Mutational analysis of a minibinder against a bacterial carrier domain-containing protein

The target was a bacterial carrier domain-containing protein.

Target sequence: MDQRTPTSIGKWILFHRQRMKGAGMDEMKEIVLEYIVDEYLDEDEGDEVSYDSPLISSGIVDSFSMVSLKRFLESKYRITLPDEEATPEAFDTVNSICRLVQKHLG

Starting binder sequence: NPPKKITRKMRKEARKKVKEKLMKKYPDEGEMLSKYREVAQDLIDMYKTGDVKSYLRVQKFLKEN

Here is the predicted structure of the unmutated complex.
């Protein structure tokens, strides 16, 4: 007897979304967000941060955090982010950070 | 006996101590961040692995600076 159809459709869709997150961009956004939340935020603050939440302009990310984030991205993705591109504007959201990283993936 | 992995609390406390020490010791932001860059990879390694070895390197940095 298959009990998955009526009660598990929502779970199945959510489960498949997590498993179907694309290589590259969607996975990158989750990795970057998790790092930012763990590095900068208390446990209850992280639930309020999304991929388009302001990080620099909100004051969440400081100068130390930008240095760490730049180094984390360069080490994780084996890229070099030029200082002139690693600006507060480029680092202001997870989305813009990930676009910058993707631009430099070789 | 291999060392146990560090906790999230230990990692956050170590990172906070580094920031506080450097802010106090280096009033010039350029010098402060230059010094922070010396330990930045060890802080990232703590995050990525939870390995006590990277934690101990951060503790050594705190003692020496």
């Amino acid at each position: 007897m298959d009990q998955r159809t009526p009660t598990s459709i929502g779970k199945w869709i959510l489960f498949h979304r997590q498993r179907m997150k694309g290589a590259g961009m969607d996975e990158m956004k989750e990795i970057v967000l998790e790092y930012i939340v763990d590095e900068y935020l208390d446990e209850d603050e992280g639930d309020e941060v999304s991929y388009d939440s302001p990080l620099i302009s909100s004051g969440i990310v400081d100068s130390f955090s930008m240095v760490s984030l730049k180094r984390f991205l360069e080490s994780k993705y084996r890229i070099t982010l030029p200082d002139e591109e690693a600006t507060p504007e480029a680092f202001d959201t997870v989305n813009s950070i990930c676009r910058l990283v993707q631009k430099h993936l070789g | 006996n291999p060392p146990k992995k560090i906790t999230r609390k230990m990692r956050k406390e170590a990172r906070k101590k580094v920031k506080e020490k450097l802010m106090k010791k280096y009033p010039d932001e350029g010098e402060m961040l230059s010094k922070y860059r010396e330990v930045a990879q060890d802080l990232i390694d703590m995050y990525k692995t939870g390995d006590v070895k990277s934690y101990l390197r951060v503790q050594k940095f705190l003692k020496e600076n």

All structures and outcomes below came from computational prediction, and no affinity was measured.

(1) The starting design, the initial running best, received M32R, Q41D and I44A. Binder Met32 had touched target Phe64, Gln41 target Arg71, and Ile44 target Arg71 and Phe72. The variant was expected to bind less avidly than the running best and was dropped. Binder Arg32 kept its contact and Asp41 formed a salt bridge with target Arg71, but Ala44 made no steady contact, suggesting a cost from lost hydrophobic packing.

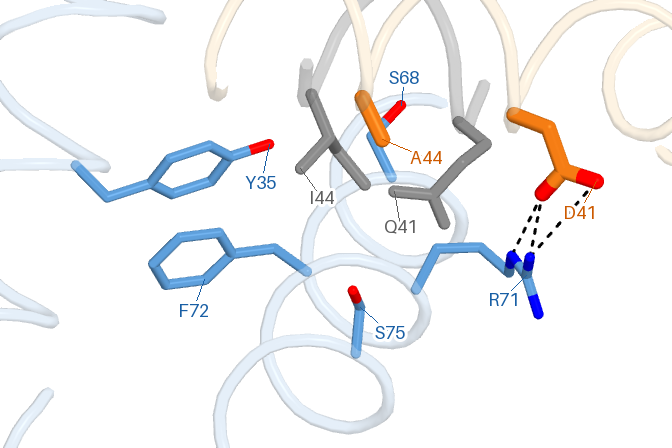
I44A and Q41D near target Arg71 and Phe72, with old side chains gray, new ones orange and target residues blue. The close-ups each come from a single predicted structure, whose polar contacts are dashed; the discussion ignores those that don't recur across predictions.

(2) M32R was combined with Y47E and S54G. Binder Met32 had contacted target Phe64, Tyr47 had touched target Tyr35, Asp38 and Phe72, and Ser54 had no steady partner. With these mutations, the binder's predicted hold loosened. Binder Glu47 still touched target Tyr35 but lost a hydrogen bond to its backbone and lay near target Glu39, where like charges probably repelled.

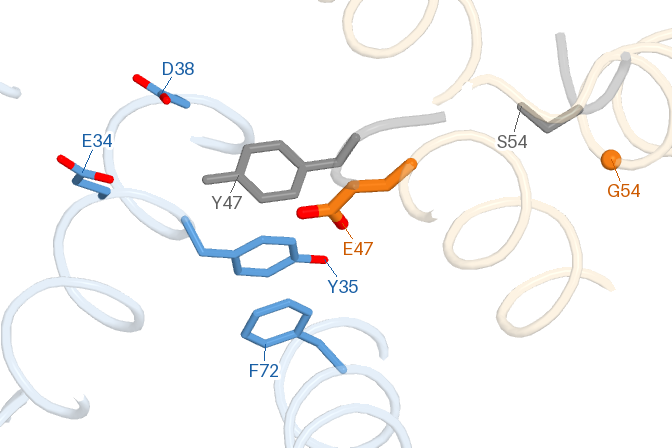
Y47E and S54G, with target Tyr35, Asp38 and Phe72.

(3) R8K, M32R and I44A altered residues contacting, respectively, target Asp38, Phe64, and both Arg71 and Phe72. The variant was predicted to bind worse. All three positions kept their partners, while elsewhere contacts shifted from target Ser63 and Arg71 toward Ser65 and Ser68. Alanine may have buried less surface than isoleucine, although no mutation was isolated.

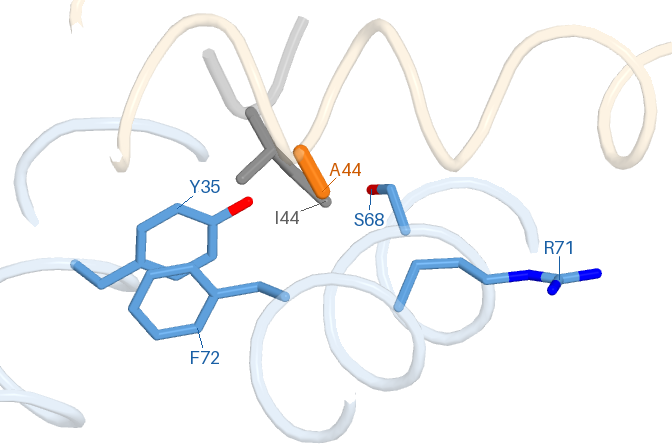
I44A near target Arg71 and Phe72.

(4) L33K, Y36G and Q41M changed the second helix. Binder Leu33 had touched target Ser63 and Phe64, Tyr36 target Phe64, Val67 and Ser68, and Gln41 target Arg71. The variant was expected to bind far less avidly than the running best. It could not be placed reliably, plausibly because lysine and glycine removed the nonpolar cover around target Phe64.

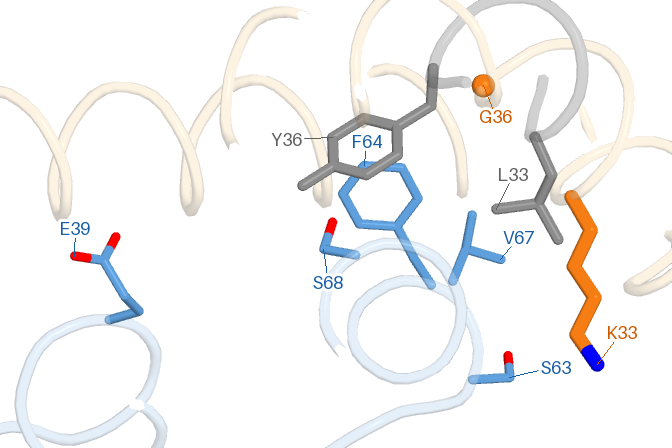
L33K and Y36G near target Ser63, Phe64 and Val67.

(5) R15F, K17E and Y36F replaced an arginine paired with target Glu39, a lysine outside the interface, and a tyrosine hydrogen-bonded to target Ser68. With these mutations, the modelled hold loosened sharply. No dependable complex emerged, so contacts could not show whether one mutation or the combination was responsible.

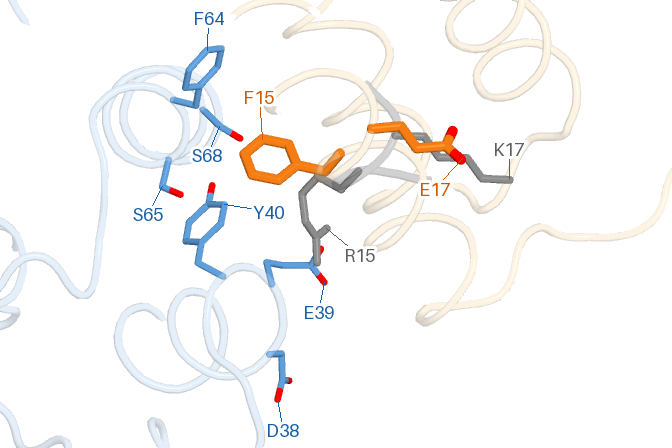
R15F and K17E, with target Glu39, Tyr40 and Phe64.

(6) R8N, E29S and L33N were made together. Binder Arg8 had formed a salt bridge with target Asp38, Glu29 had hydrogen-bonded to target Ser63, and Leu33 had rested against target Ser63 and Phe64. The variant was predicted to bind much worse. Its position was uncertain, perhaps because a charge pair and hydrophobic packing were removed at once.

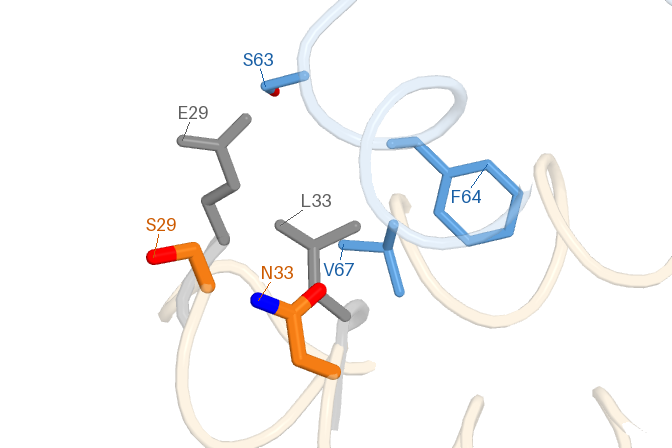
L33N and E29S near target Ser63, Phe64 and Val67.

(7) R8G, K12R and R37E changed three basic residues. Binder Arg8 and Lys12 had contacted target Asp38, the lysine also bonding to the backbone of target Leu41, while binder Arg37 had touched target Val67. The variant was expected to bind less avidly than the running best. No reliable arrangement was found, but reduced positive charge may have suited the target's acidic patch poorly.

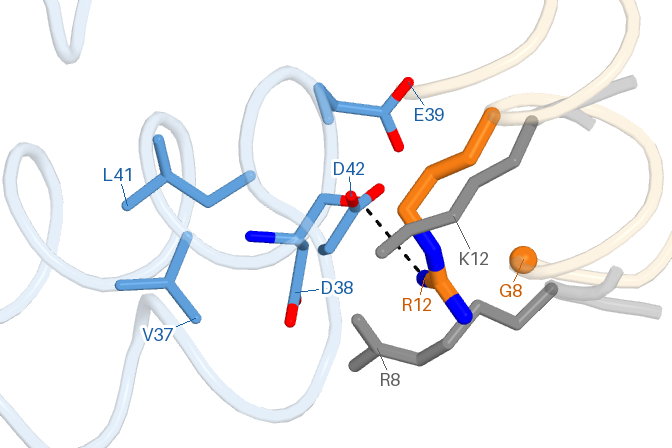
K12R and R8G near target Asp38 and Leu41.

(8) R15K, Y36I and I44M affected, respectively, the salt bridge to target Glu39, contacts with target Phe64, Val67 and Ser68, and packing against target Arg71 and Phe72. With these mutations, the computed hold loosened greatly. The binding geometry was unresolved. Because charge was preserved, side-chain shape probably mattered, possibly including the lost aromatic ring.

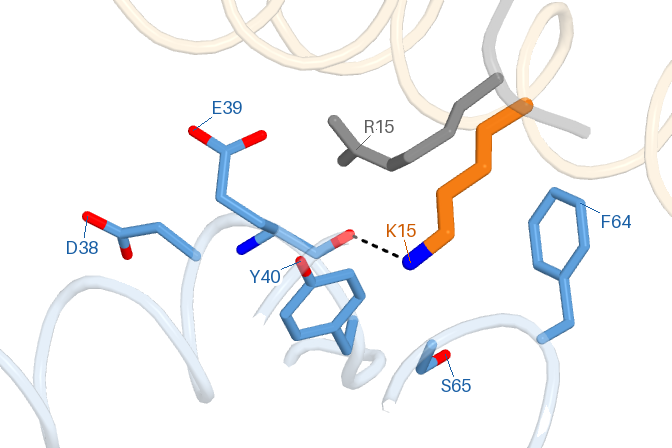
R15K near target Glu39 and Tyr40.

(9) Y36F, A40N and Q41D were applied to the still unchanged starting design. Binder Tyr36 had hydrogen-bonded to target Ser68, Ala40 had no steady contact, and Gln41 had touched target Arg71. The variant was predicted to bind better and became the running best. Binder Phe36 lay against target Phe64, Val67 and Ser68, Asn40 hydrogen-bonded to that serine, and Asp41 formed a salt bridge with target Arg71. Y36F and Q41D had each appeared in poorer variants, so the gain may have depended on asparagine taking over the lost hydroxyl's bond.

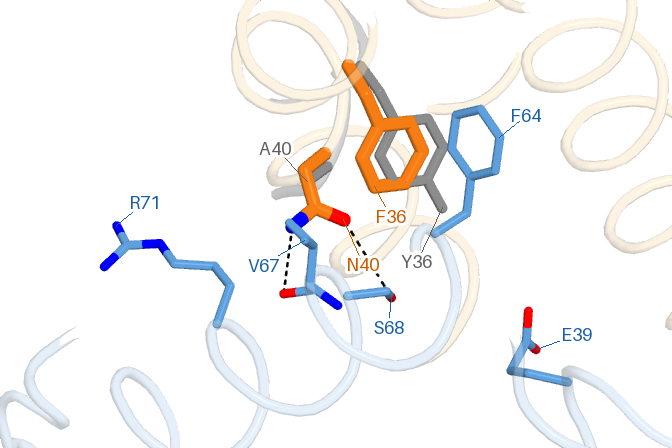
Y36F and A40N near target Phe64, Val67, Ser68 and Arg71.

(10) R8V, R11D and K19F were added to this new running best. Binder Arg8 had bonded to the backbone of target Val37 and Asp38, while binder Arg11 and Lys19 had paired with target Glu39 and Asp62, respectively. The variant was expected to bind far less avidly. It lacked a trustworthy placement, consistent with removing positive charges and presenting an aspartate to an acidic surface.

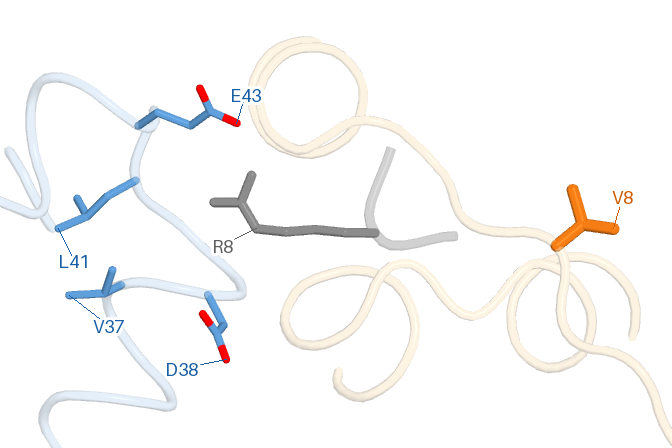
R8V, overlaid on the earlier design's pose, near target Val37 and Asp38.

(11) R11L, R15W and Y47F replaced two arginines paired with target Glu39 and a tyrosine lying against target Tyr35, Asp38, Glu39 and Phe72. With these mutations, the predicted hold loosened markedly. New contacts could not be assigned, but losing both arginines may have left target Glu39 without a countercharge.

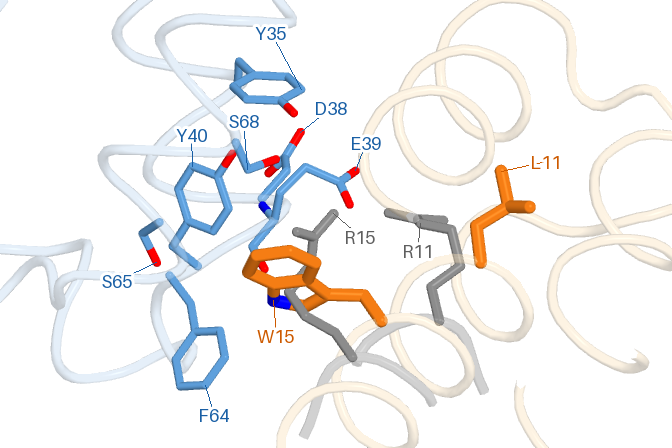
R15W and R11L near target Glu39 and Tyr40.

(12) K12L, D41W and I44Y came next. Binder Lys12 had bonded to the backbone of target Leu41, Asp41 had paired with target Arg71, and Ile44 had touched target Arg71 and Phe72. The variant was predicted to bind much worse. Binder Leu12 met target Glu39, Trp41 target Arg71, and Tyr44 target Phe72 and Ser75. This packing apparently could not replace the lost hydrogen bond and salt bridge.

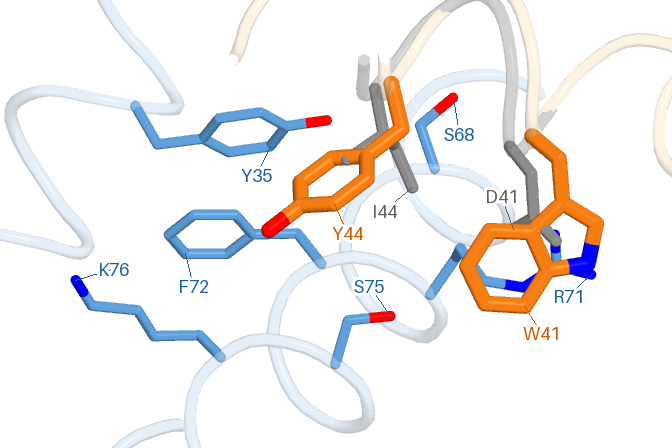
I44Y and D41W near target Arg71, Phe72 and Ser75.

(13) R15F, M32A and K48L were combined. Binder Arg15 had bonded to target Glu39 and Tyr40, Met32 had touched target Phe64, and Lys48 target Phe72. The variant was expected to bind more avidly than the running best, and all three mutations were carried forward. Binder Phe15 settled against target Tyr40, Phe64 and Ser65, Leu48 met target Phe72, and Ala32 only grazed target Phe64. Nonpolar side chains plausibly suited these aromatic neighbours, while binder Arg11 still balanced target Glu39. R15F had also appeared in variant 5, so context probably mattered.

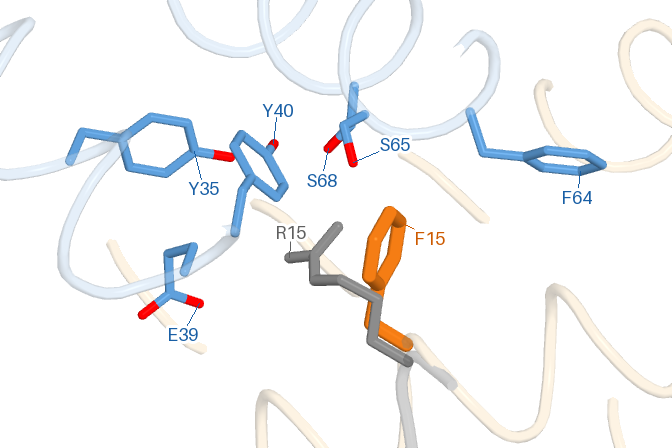
R15F near target Tyr40, Phe64 and Ser65.

(14) N1P, R8K and S34A changed two residues without steady contacts and binder Arg8, which had bonded to the backbone of target Val37, Asp38 and Leu41. With these mutations, the predicted hold was essentially unchanged, and the running best was retained. Binder Lys8 formed a salt bridge with target Asp38, perhaps offsetting the lost backbone bonds.

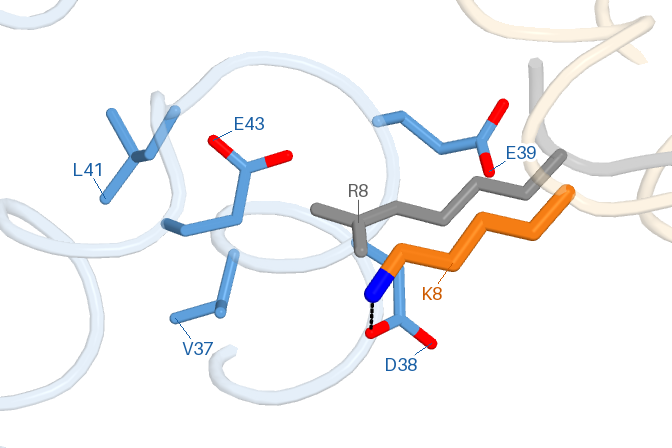
R8K near target Val37, Asp38 and Leu41.

(15) K12H, F36K and R37L followed. Binder Lys12 had bonded to the backbone of target Glu39 and Leu41, Phe36 had covered target Phe64, Val67 and Ser68, and Arg37 had brushed target Val67. The variant was predicted to bind far worse. No reliable complex was obtained; a charge in the hydrophobic patch and a weakened backbone anchor were possible causes.

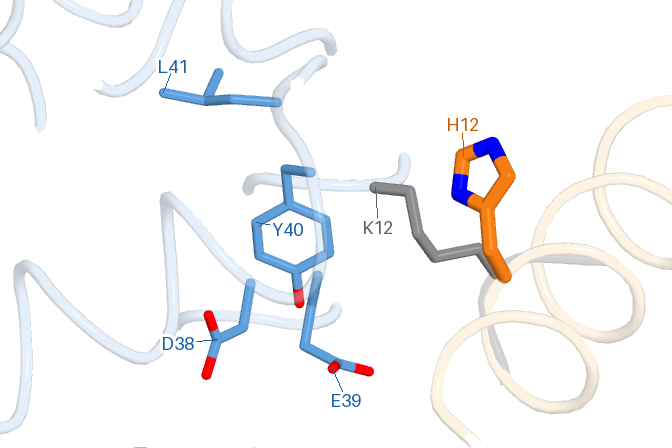
K12H, overlaid on the earlier design's pose, near target Glu39 and Leu41.

(16) F15T, R37M and Y47R were introduced. Binder Phe15 had contacted target Tyr40, Phe64 and Ser65, Arg37 had skimmed target Val67, and Tyr47 had touched target Tyr35, Glu39 and Phe72. The variant was expected to bind far less avidly than the running best. Its orientation was uncertain, probably reflecting the loss of two interface rings.

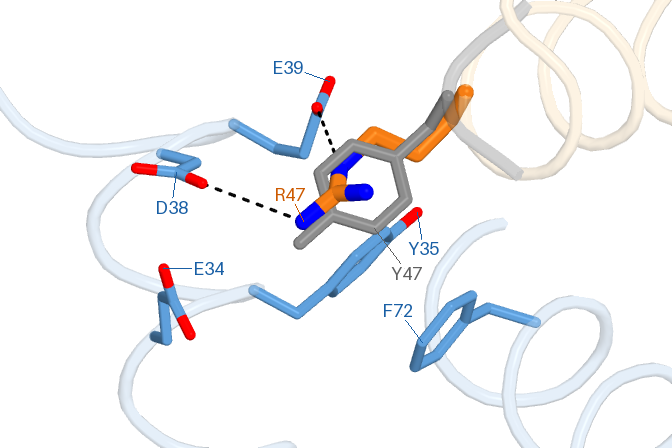
Y47R near target Tyr35, Glu39 and Phe72.

(17) A32M, N40S and D41L replaced an alanine grazing target Phe64, an asparagine hydrogen-bonded to target Val67 and Ser68, and an aspartate paired with target Arg71. With these mutations, the modelled hold loosened greatly. Binder Met32 regained packing against target Phe64, but binder Ser40 lost the hydrogen bonds and Leu41 merely rested against target Arg71. The polar losses probably outweighed the added packing.

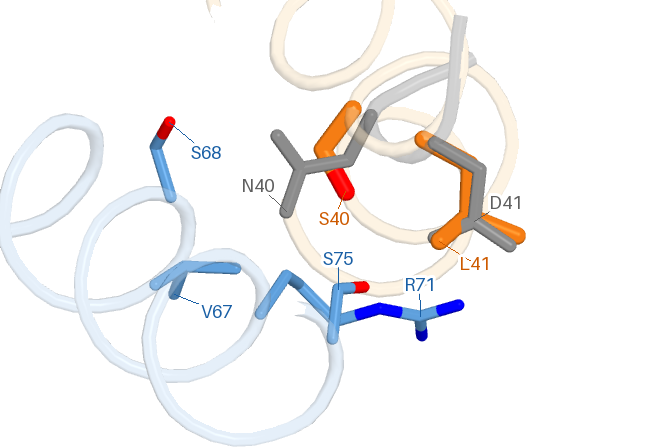
N40S and D41L near target Val67, Ser68 and Arg71.

(18) R8K, F36W and L48K altered residues contacting, respectively, the backbone around target Asp38, the patch around target Phe64, and target Phe72. The variant was predicted to bind worse and was dropped. Binder Lys8 paired with target Asp38, Trp36 hydrogen-bonded to target Ser68 and the Phe64 backbone, and Lys48 left target Phe72 for Ser75. Binder Phe15 lost target Phe64 and Ser65, possibly crowded by the tryptophan. Since variant 14 tolerated R8K, the other mutations were the likelier causes.

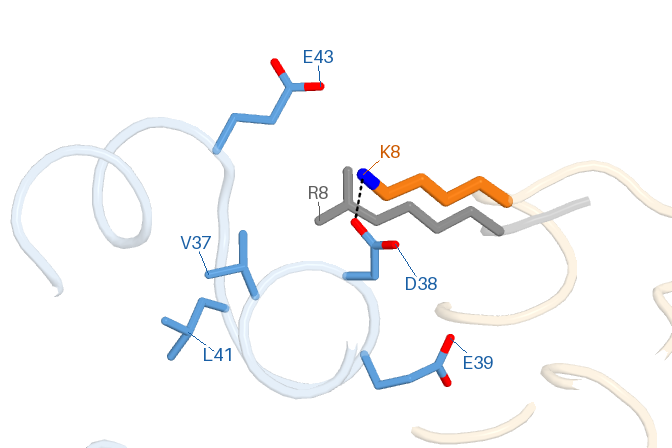
R8K near target Asp38, Glu39 and Leu41.

The best design overall was variant 13, carrying R15F, M32A, Y36F, A40N, Q41D and K48L. It was predicted to bind far better than the start, with a confidently modelled interface.

Final binder sequence: NPPKKITRKMRKEAFKKVKEKLMKKYPDEGEALSKFREVNDDLIDMYLTGDVKSYLRVQKFLKEN

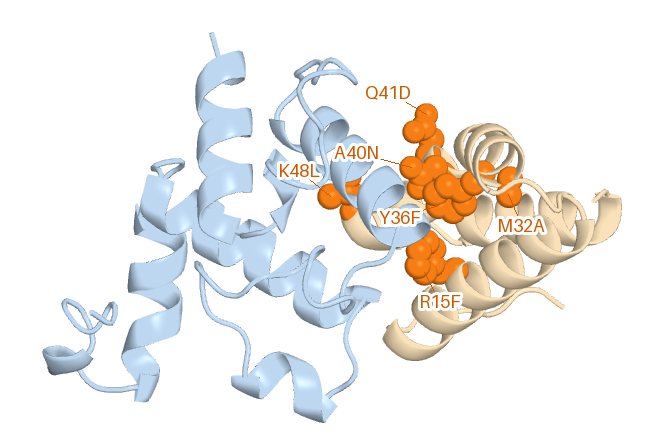
The final complex, with the target pale blue, the binder pale orange and side chains differing from the start as orange spheres.

Although mutations were never tested singly, the predictions favored a nonpolar face against the target's aromatic residues. Binder Phe15, Met23, Leu33 and Phe36 surrounded target Phe64, while binder Ile44, Tyr47 and Leu48 covered target Phe72. They also favored matched polar partners: binder Asn40 for target Ser68 and the Val67 backbone, binder Asp41 for target Arg71, and basic residues at binder positions 8, 11, 12 and 19 for target Asp38, Glu39, Asp62 and nearby backbone. They disfavored combinations that stripped those basic residues, put charged or small polar side chains at binder positions 33, 36 or 47, shrank Ile44 to alanine, or traded the polar bonds at positions 40 and 41 for packing alone.